The target is a bacterial chemotaxis phosphatase CheX-like domain-containing protein: MSDSQREFMQQVSKVIVETVCSTVNTLFSIPLKSEEVAGIDKICDSDFICLVRLHDGEETATVRYGFEYSLMRRLVTAVYSEEMANDKAVLQDAGSEVANIVTGKVKEFINAQGHNLTADIPATIEGPFNEEEHDQTIDLIFYNAEDHLVVDVELGFSGADKSAAR

The starting binder is a nanobody, numbered sequentially along its chain: QVQLQESGGGLVQAGGSLRLSCAASGRGVNAFAMAWFRQTPGKEREFVAAIALEKGFTLYADSVKGRLTISRGNAKNTVSLQMNVLKPDDTAVYYCAAKSSPFGRDFDYWGQGTQVTVSS

The two are predicted to dock like this:
């Protein structure tokens, strides 16, 4: 991996960390720490996954968000009501909105490097999940004493500034 | 004393559209989040859509996703509900609700409701 690609991947990770922590902490008063993990597919332990695809016909990226219902219940209760937090579909929709916000910032950063990615609407996938062999380029765990969420990113392209290289 | 006033209800044909509005007024009103709920006679009130006003974070009931859109209004402490492709099952009294504190567990202000009737 080139030095410029390594720097690009670190910047994408930073965008994700900043956006997840800002969204969860600022709106919901739930502070999280983050940790980068390698070679561990923690997303399969999630209660549900929100998936967003970025694409432009040649280049693709997939961002996956692994959520726990317990965390989403706390989020929905803090912003709206405890009654709403009892609805599983509402909890999944809250996950999709977080996914949309975070992926929007990731897309914004990547496109500022000369790419032209478009984001699909988030898809929600319920467990149980099977482990599968896959290439993942970023794996992040966000946590506190009682909560976890996972974000992973699979990039199918080089992030180097296309306008400068071409 | 905080008051919520809904407007924009009425009669519409199936497949049609309506736009509901809600404004919170009163001394010191500062809504953290606002929502729409609806109720048909003989049933419990059900959630429709909600928005956290500062960040624009939105949630929708599964039955309305893709057809109804909640958004912030032009004025402070206001929301609207754009209702498209309306179905007879959307017939209900629609209530606006507001949450005045991020530390509360429930919406603490409610409007009187506005009737939406969708004819087949």
């Amino acid at each position: 991996m080139s030095d410029s690609q390594r720097e690009f991947m670190q910047q994408v990770s930073k965008v994700i960390v900043e956006t997840v922590c800002s969204t969860v902490n600022t709106l919901f008063s739930i502070p999280l720490k983050s940790e980068e993990v390698a070679g561990i597919d923690k997303i399969c332990d999630s209660d549900f996954i929100c998936l967003v695809r970025l694409h432009d016909g040649e280049e693709t990226a997939t961002v996956r968000y692994g959520f726990e219902y317990s965390l989403m219940r706390r989020l929905v209760t803090a912003v709206y009501s405890e009654e709403m937090a009892n609805d599983k579909a509402v909890l999944q929709d809250a996950g999709s909105e977080v996914a949309n916000i975070v992926t929007g910032k990731v897309k914004e950063f990547i496109n500022a490097q000369g790419h032209n990615l478009t984001a699909d609407i988030p898809a929600t996938i319920e467990g149980p999940f099977n482990e599968e062999e896959h290439d993942q380029t970023i794996d992040l765990i966000f946590y506190n004493a009682e909560d976890h969420l996972v974000v992973d990113v699979e990039l199918g392209f080089s992030g180097a500034d296309k306008s400068a290289a071409r | 004393q905080v008051q919520l006033q809904e407007s924009g209800g009425g009669l519409v044909q199936a497949g049609g559209s309506l736009r509901l509005s809600c404004a919170a007024s009163g001394r010191g009103v500062n809504a953290f989040a606002m929502a729409w709920f609806r109720q048909t006679p003989g049933k419990e009130r059900e959630f429709v859509a909600a928005i956290a006003l500062e960040k624009g974070f939105t949630l929708y009931a599964d039955s309305v996703k893709g057809r109804l859109t909640i958004s912030r209004g032009n004025a402070k402490n206001t929301v609207s509900l754009q209702m498209n492709v309306l179905k007879p099952d959307d017939t209900a009294v629609y209530y606006c609700a507001a949450k005045s504190s991020p530390f509360g567990r429930d919406f603490d202000y409610w409007g009187q409701g506005t009737q939406v009737t969708v004819s087949s």

The site is mostly helical. The binder's CDR2 and CDR3 loops flank target Tyr80, with CDR2 reaching toward target Leu27, Ala94 and Ile101. The structures and effects described here are unverified predictions from a model, not measurements. Each variant is compared with the parent sequence, the best design up to that point.

## Variant 1: positions 33 and 107

The binder receives leucine in place of Ala33 (CDR1), which touches target Tyr80, and glycine in place of Phe107 (CDR3), which rests on target Tyr80, Ser81 and Met84. Swap these in and predicted binding is far weaker, with no reliable pose. Leucine may crowd the tyrosine while glycine leaves a gap, but the effects cannot be separated.

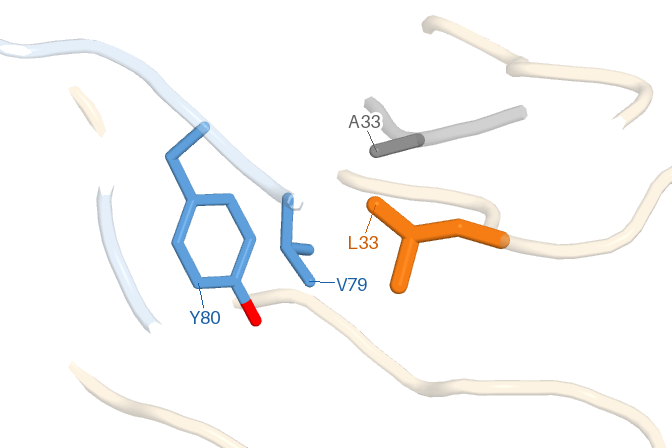
Leucine in place of Ala33 near target Val79 and Tyr80, with the old side chain gray, the new orange and the target blue. Only one of the repeated predictions is pictured each time, with dashes for its possible hydrogen bonds; the text goes by what most predictions agree on, which may be fewer bonds.

## Variant 2: positions 59 and 99

Threonine goes in place of Leu59 (CDR2), which contacts target Val76, Tyr80, Asp93 and Ala94. Arginine goes in place of Lys99 (CDR3), which hydrogen-bonds to the target backbone at Thr77, Ala78 and Tyr80. The pair badly hurts predicted binding, and the model cannot place the binder with confidence. Threonine offers less nonpolar surface, and arginine's broader tip may fit poorly.

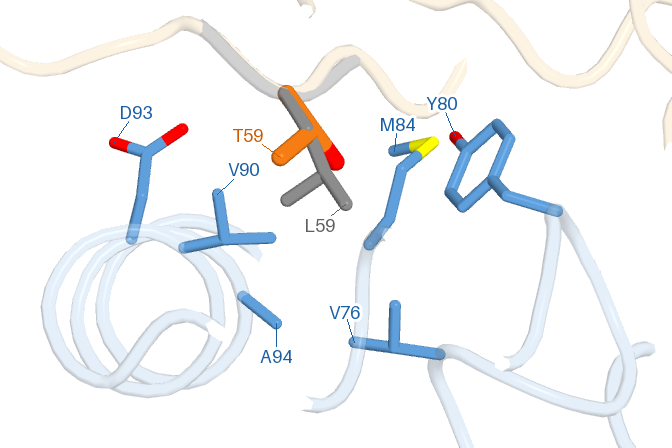
Threonine in place of Leu59, overlaid on the parent pose near target Val76, Tyr80 and Ala94.

## Variant 3: position 106

The edit is glycine in place of Asp106 (CDR3), which only grazes target residues 80 to 83. The predicted effect is about neutral, and the parent stays. Glycine still brushes target Tyr80 and Ser81, so the aspartate side chain seems to contribute little.

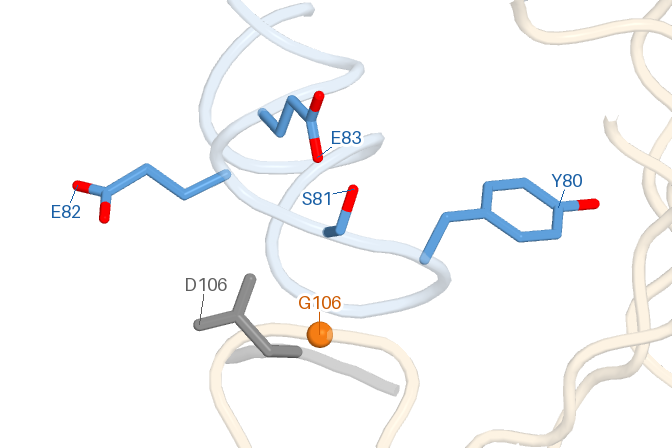
Glycine in place of Asp106 beside target Tyr80, Ser81, Glu82 and Glu83.

## Variant 4: positions 32 and 105

Tyrosine goes in place of Phe32 (CDR1), which lies against target Val79. Histidine goes in place of Arg105 (CDR3), which touches target Thr77 and forms a salt bridge and a backbone hydrogen bond with target Glu82. Predicted binding moves upward, and this variant becomes the parent sequence.

His105 keeps the Thr77 contact and backbone bond but loses the salt bridge. Tyr32 makes no lasting contact, while binder Lys65 now packs against target Asp93. These changes do not readily explain the gain.

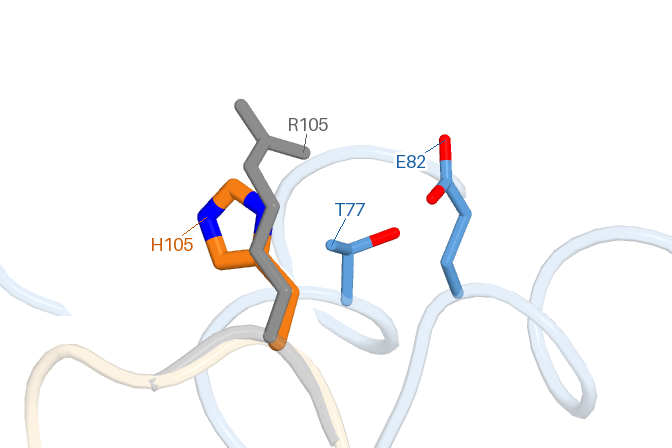
Histidine in place of Arg105 beside target Thr77 and Glu82.

## Variant 5: positions 59 and 99

Here lysine goes in place of Leu59, beside target Tyr80 and Ala94, and methionine in place of Lys99, which bonds to the target backbone at Ala78 and Tyr80. This yields a binder predicted to grip far less firmly, without a dependable pose. Either edit could be responsible: one brings charge into a largely nonpolar contact, and the other removes a hydrogen-bond donor.

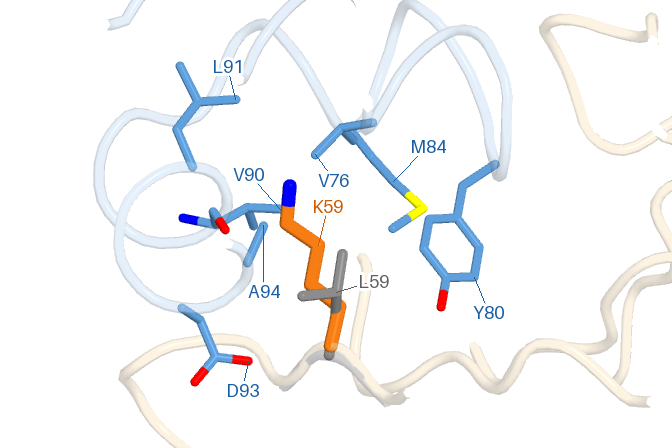
Lysine in place of Leu59, overlaid on the parent pose near target Tyr80, Asp93 and Ala94.

## Variant 6: position 55

The edit is arginine in place of Lys55 (CDR2), which lies along target Thr26 and Leu27. With this change, the binder is expected to bind much as before, and the parent is kept. Arginine retains only the Leu27 contact, but another long, positive side chain apparently serves.

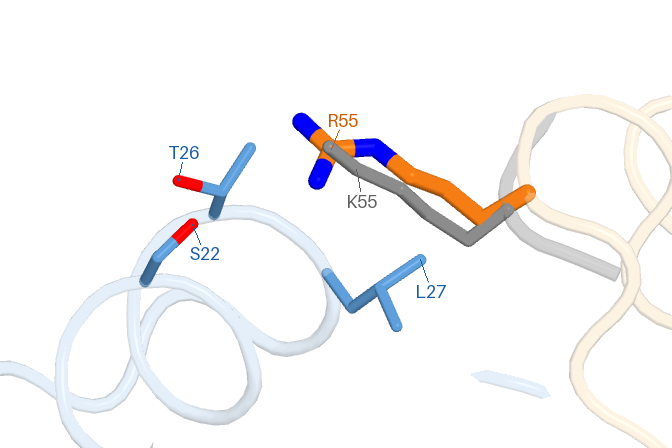
Arginine in place of Lys55 near target Ser22, Thr26 and Leu27.

## Variant 7: position 55

Next comes isoleucine in place of Lys55, at the same contact with target Thr26 and Leu27. Swap it in and the modelled binder ends up weaker, despite new hydrogen bonds from binder Tyr32 to target Leu27 and binder Thr58 to target Glu97. Like arginine, isoleucine keeps only Leu27, so the difference probably lies in its branched shape or missing charge.

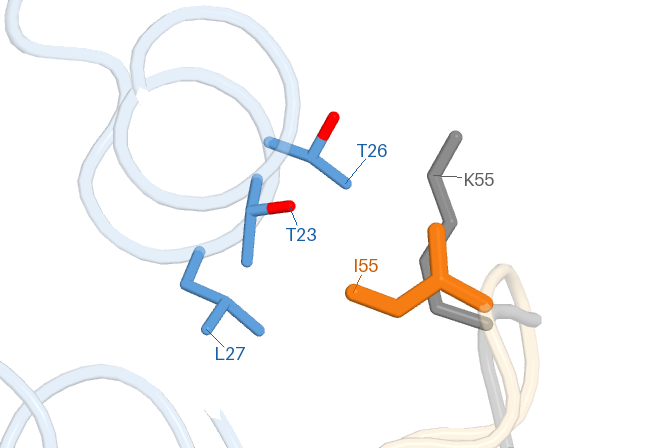
Isoleucine in place of Lys55 near target Thr23, Thr26 and Leu27.

## Variant 8: positions 57 and 105

Tyrosine goes in place of Phe57 (CDR2), which nestles among target Leu27, Phe28, Tyr80, Ala94, Glu97, Val98 and Ile101. Leucine goes in place of His105, beside target Thr77 and Glu82. The edits greatly hurt computed binding, leaving the pose uncertain. A hydroxyl may be costly in the mostly hydrophobic pocket, though the leucine could also contribute.

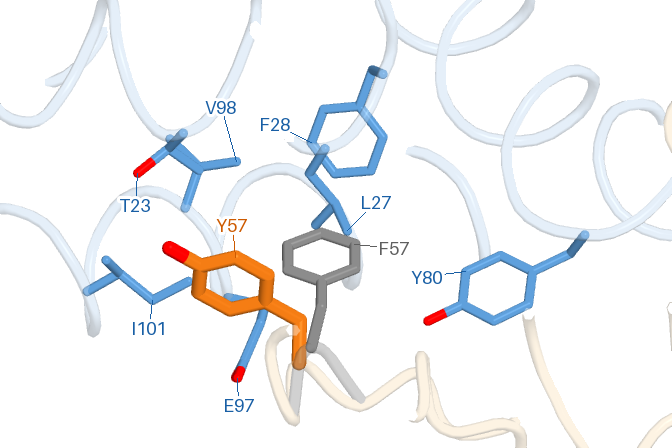
Tyrosine in place of Phe57, overlaid on the parent pose near target Leu27, Phe28 and Ile101.

## Variant 9: position 103

The edit is glycine in place of Phe103 (CDR3), which has no persistent target contact. The effect on predicted binding is positive, making this the new parent sequence. Gly103 forms a backbone-to-backbone hydrogen bond with target Ala78. Binder Tyr32 gains contact with target Val79, while binder His105 leaves target Thr77. Glycine's flexibility probably lets the loop approach the helix more closely.

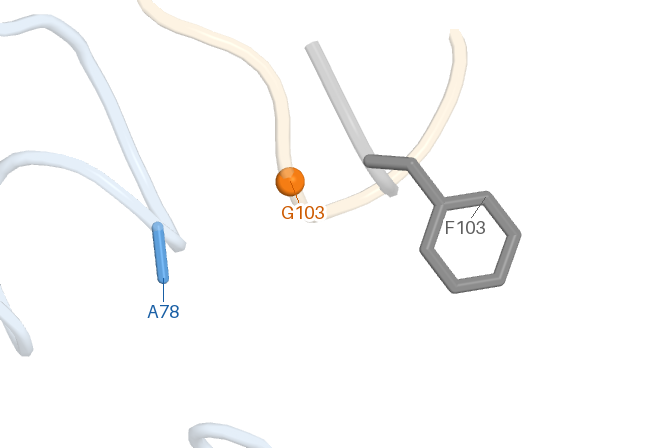
Glycine in place of Phe103 beside target Ala78.

## Variant 10: positions 58 and 107

Alanine goes in place of Thr58 (CDR2), which skims target Tyr80, Asp93 and Glu97, and aspartate in place of Phe107, which covers target Tyr80, Ser81 and Met84. Predicted binding falls steeply, and no trustworthy pose emerges. A small charged group is probably a poor substitute for the ring, although the alanine's share is unknown.

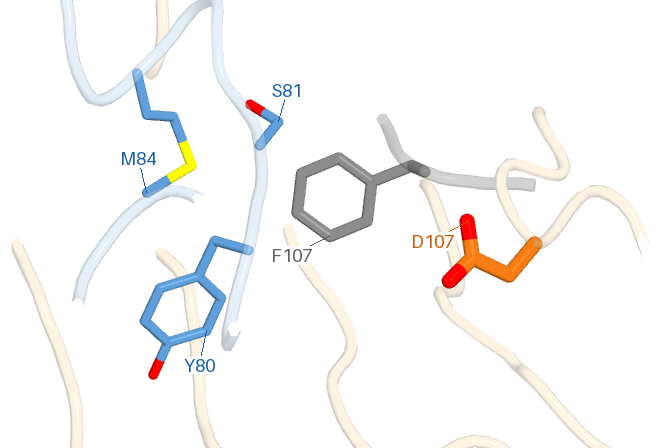
Aspartate in place of Phe107, overlaid on the parent pose near target Tyr80, Ser81 and Met84.

## Variant 11: positions 57 and 59

The binder takes histidine in place of Phe57 and valine in place of Leu59, whose side chains both meet target Tyr80 and Ala94. The result is predicted to grip far less firmly, and its placement is unresolved. Both replacements are smaller and histidine is more polar, which may leave this surface poorly covered.

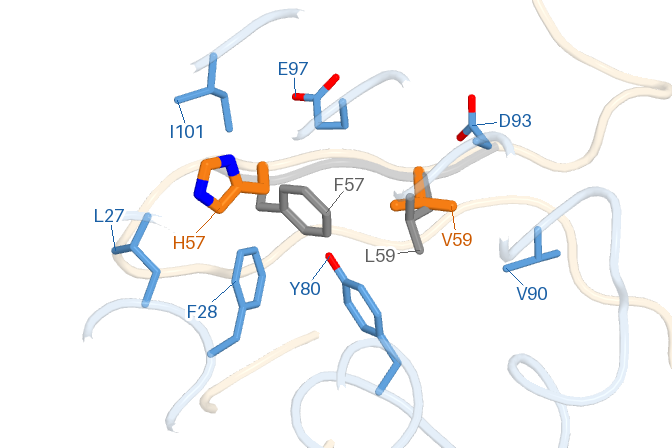
Histidine in place of Phe57 and valine in place of Leu59, overlaid on the parent pose near target Tyr80, Asp93 and Ile101.

## Variant 12: positions 99 and 107

Valine goes in place of Lys99, which bonds to the target backbone at Thr77, Ala78 and Tyr80, and isoleucine in place of Phe107, which touches target Tyr80, Ser81 and Met84. Once both are made, the modelled binder binds far more loosely.

Val99 still touches Tyr80 but cannot supply lysine's hydrogen bonds. Ile107 shifts to target Glu83 and Met84, and binder Gly103 switches its bond from target Ala78 to Thr77. New contacts elsewhere apparently cannot offset the losses around Tyr80.

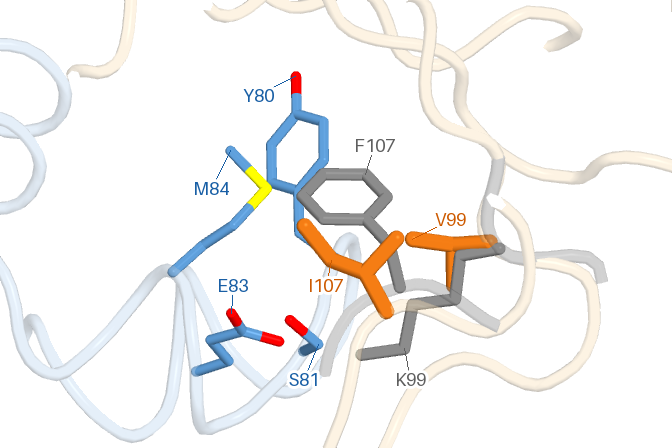
Isoleucine in place of Phe107 and valine in place of Lys99, with the parent overlaid on the new pose near target Tyr80, Glu83 and Met84.

## Variant 13: positions 57 and 106

Proline goes in place of Phe57, which fills the pocket and makes a backbone hydrogen bond to target Tyr80. Leucine goes in place of Asp106, which brushes target Tyr80, Ser81 and Glu83. Swap these in and predicted binding is much weaker, with no settled pose. Proline lacks both the aromatic ring and a backbone NH, making it a plausible but unproven cause.

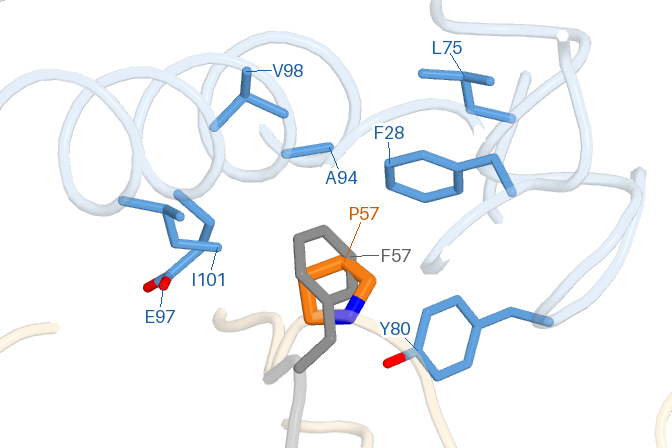
Proline in place of Phe57 near target Phe28, Tyr80 and Ile101.

## Variant 14: positions 57 and 106

This variant has tyrosine in place of both Phe57, in the pocket, and Asp106, at the interface edge. The pair hurts predicted binding. Tyr57 keeps the backbone bond and reaches target Leu27, but no longer packs against target Phe28, Tyr80 or Ala94. Tyr106 hydrogen-bonds to target Glu82. Poorer pocket packing may outweigh that new bond.

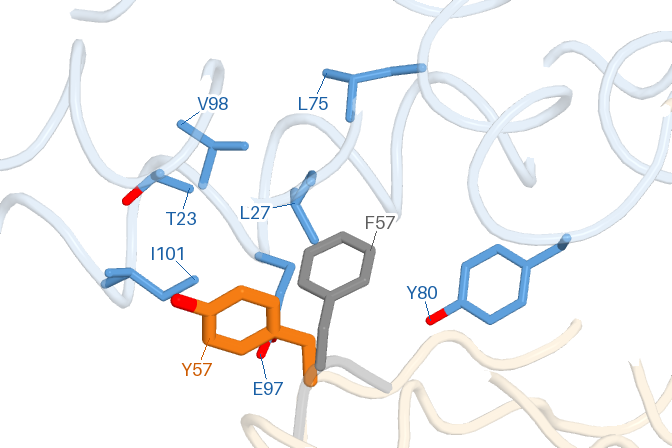
Tyrosine in place of Phe57 near target Leu27, Tyr80 and Ile101.

## Variant 15: position 107

The sole edit is isoleucine in place of Phe107, which spans target Tyr80, Ser81 and Met84. The predicted effect is strongly negative. Isoleucine reaches only Ser81, suggesting that hydrophobicity is insufficient without the ring's length and flat face. This edit alone could account for much of the loss in variant 12.

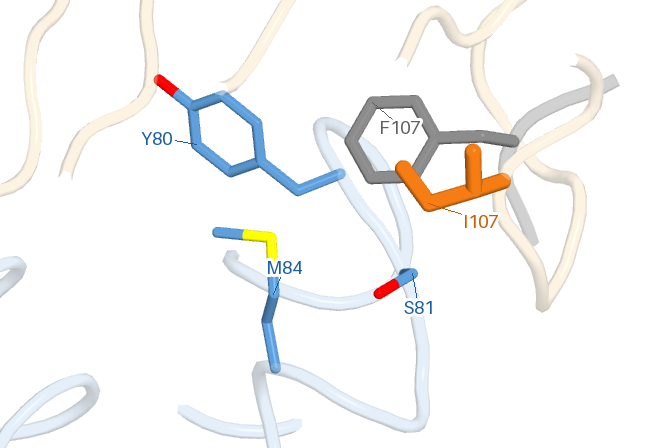
Isoleucine in place of Phe107 beside target Tyr80, Ser81 and Met84.

## Variant 16: positions 50 and 106

Leucine goes in place of Ala50 (CDR2), which touches target Tyr80, and glycine in place of the peripheral Asp106. Predicted binding rises, and both edits are kept.

The pose shifts, and Leu50 covers target Val79 as well as Tyr80. Binder Phe47, Tyr32 and Glu54 gain contacts with target Tyr80, Ala78 and Thr26, respectively. Binder Ala33 and Phe37 lose contacts, and the salt bridge from binder Arg45 to target Glu83 breaks. Leucine's added packing is the likelier cause, since Gly106 alone is neutral in variant 3, albeit on an earlier parent.

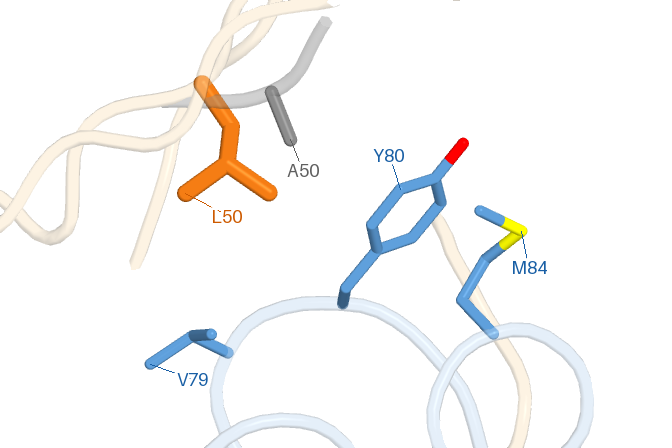
Leucine in place of Ala50 beside target Val79, Tyr80 and Met84.

## What the predictions favor

Variant 16 is the best design, with a confidently modelled interface and far better predicted binding than the start. It carries Tyr32, Leu50, Gly103, His105 and Gly106: QVQLQESGGGLVQAGGSLRLSCAASGRGVNAYAMAWFRQTPGKEREFVALIALEKGFTLYADSVKGRLTISRGNAKNTVSLQMNVLKPDDTAVYYCAAKSSPGGHGFDYWGQGTQVTVSS

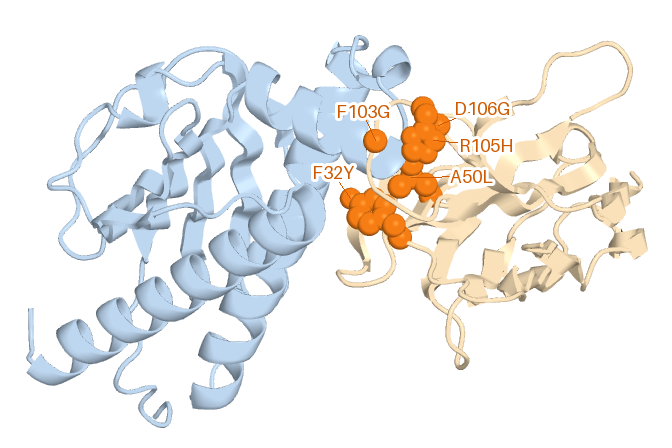
The final complex, with the target pale blue, the binder pale orange and the changed side chains as orange spheres.

The predictions favor nonpolar cover for target Val79 and Tyr80, supplied by binder Phe47, Leu50 and Phe107. They also favor phenylalanine at binder position 57, in the pocket by target Leu27, Ala94 and Ile101, with binder Leu59 alongside.

Polar contacts complete the fit. Binder Lys99 bonds to the target backbone at Ala78 and Tyr80, while binder Gly103 and Gly104 make backbone bonds with target Ala78 and Glu82. Binder Lys65 pairs with target Asp93, and binder position 55 prefers lysine or arginine to isoleucine.

The clearest change to avoid is shrinking binder Phe107. Every variant replacing binder Phe57, Leu59 or Lys99 also fares worse in the model, so these are best retained, although each is changed only alongside another edit.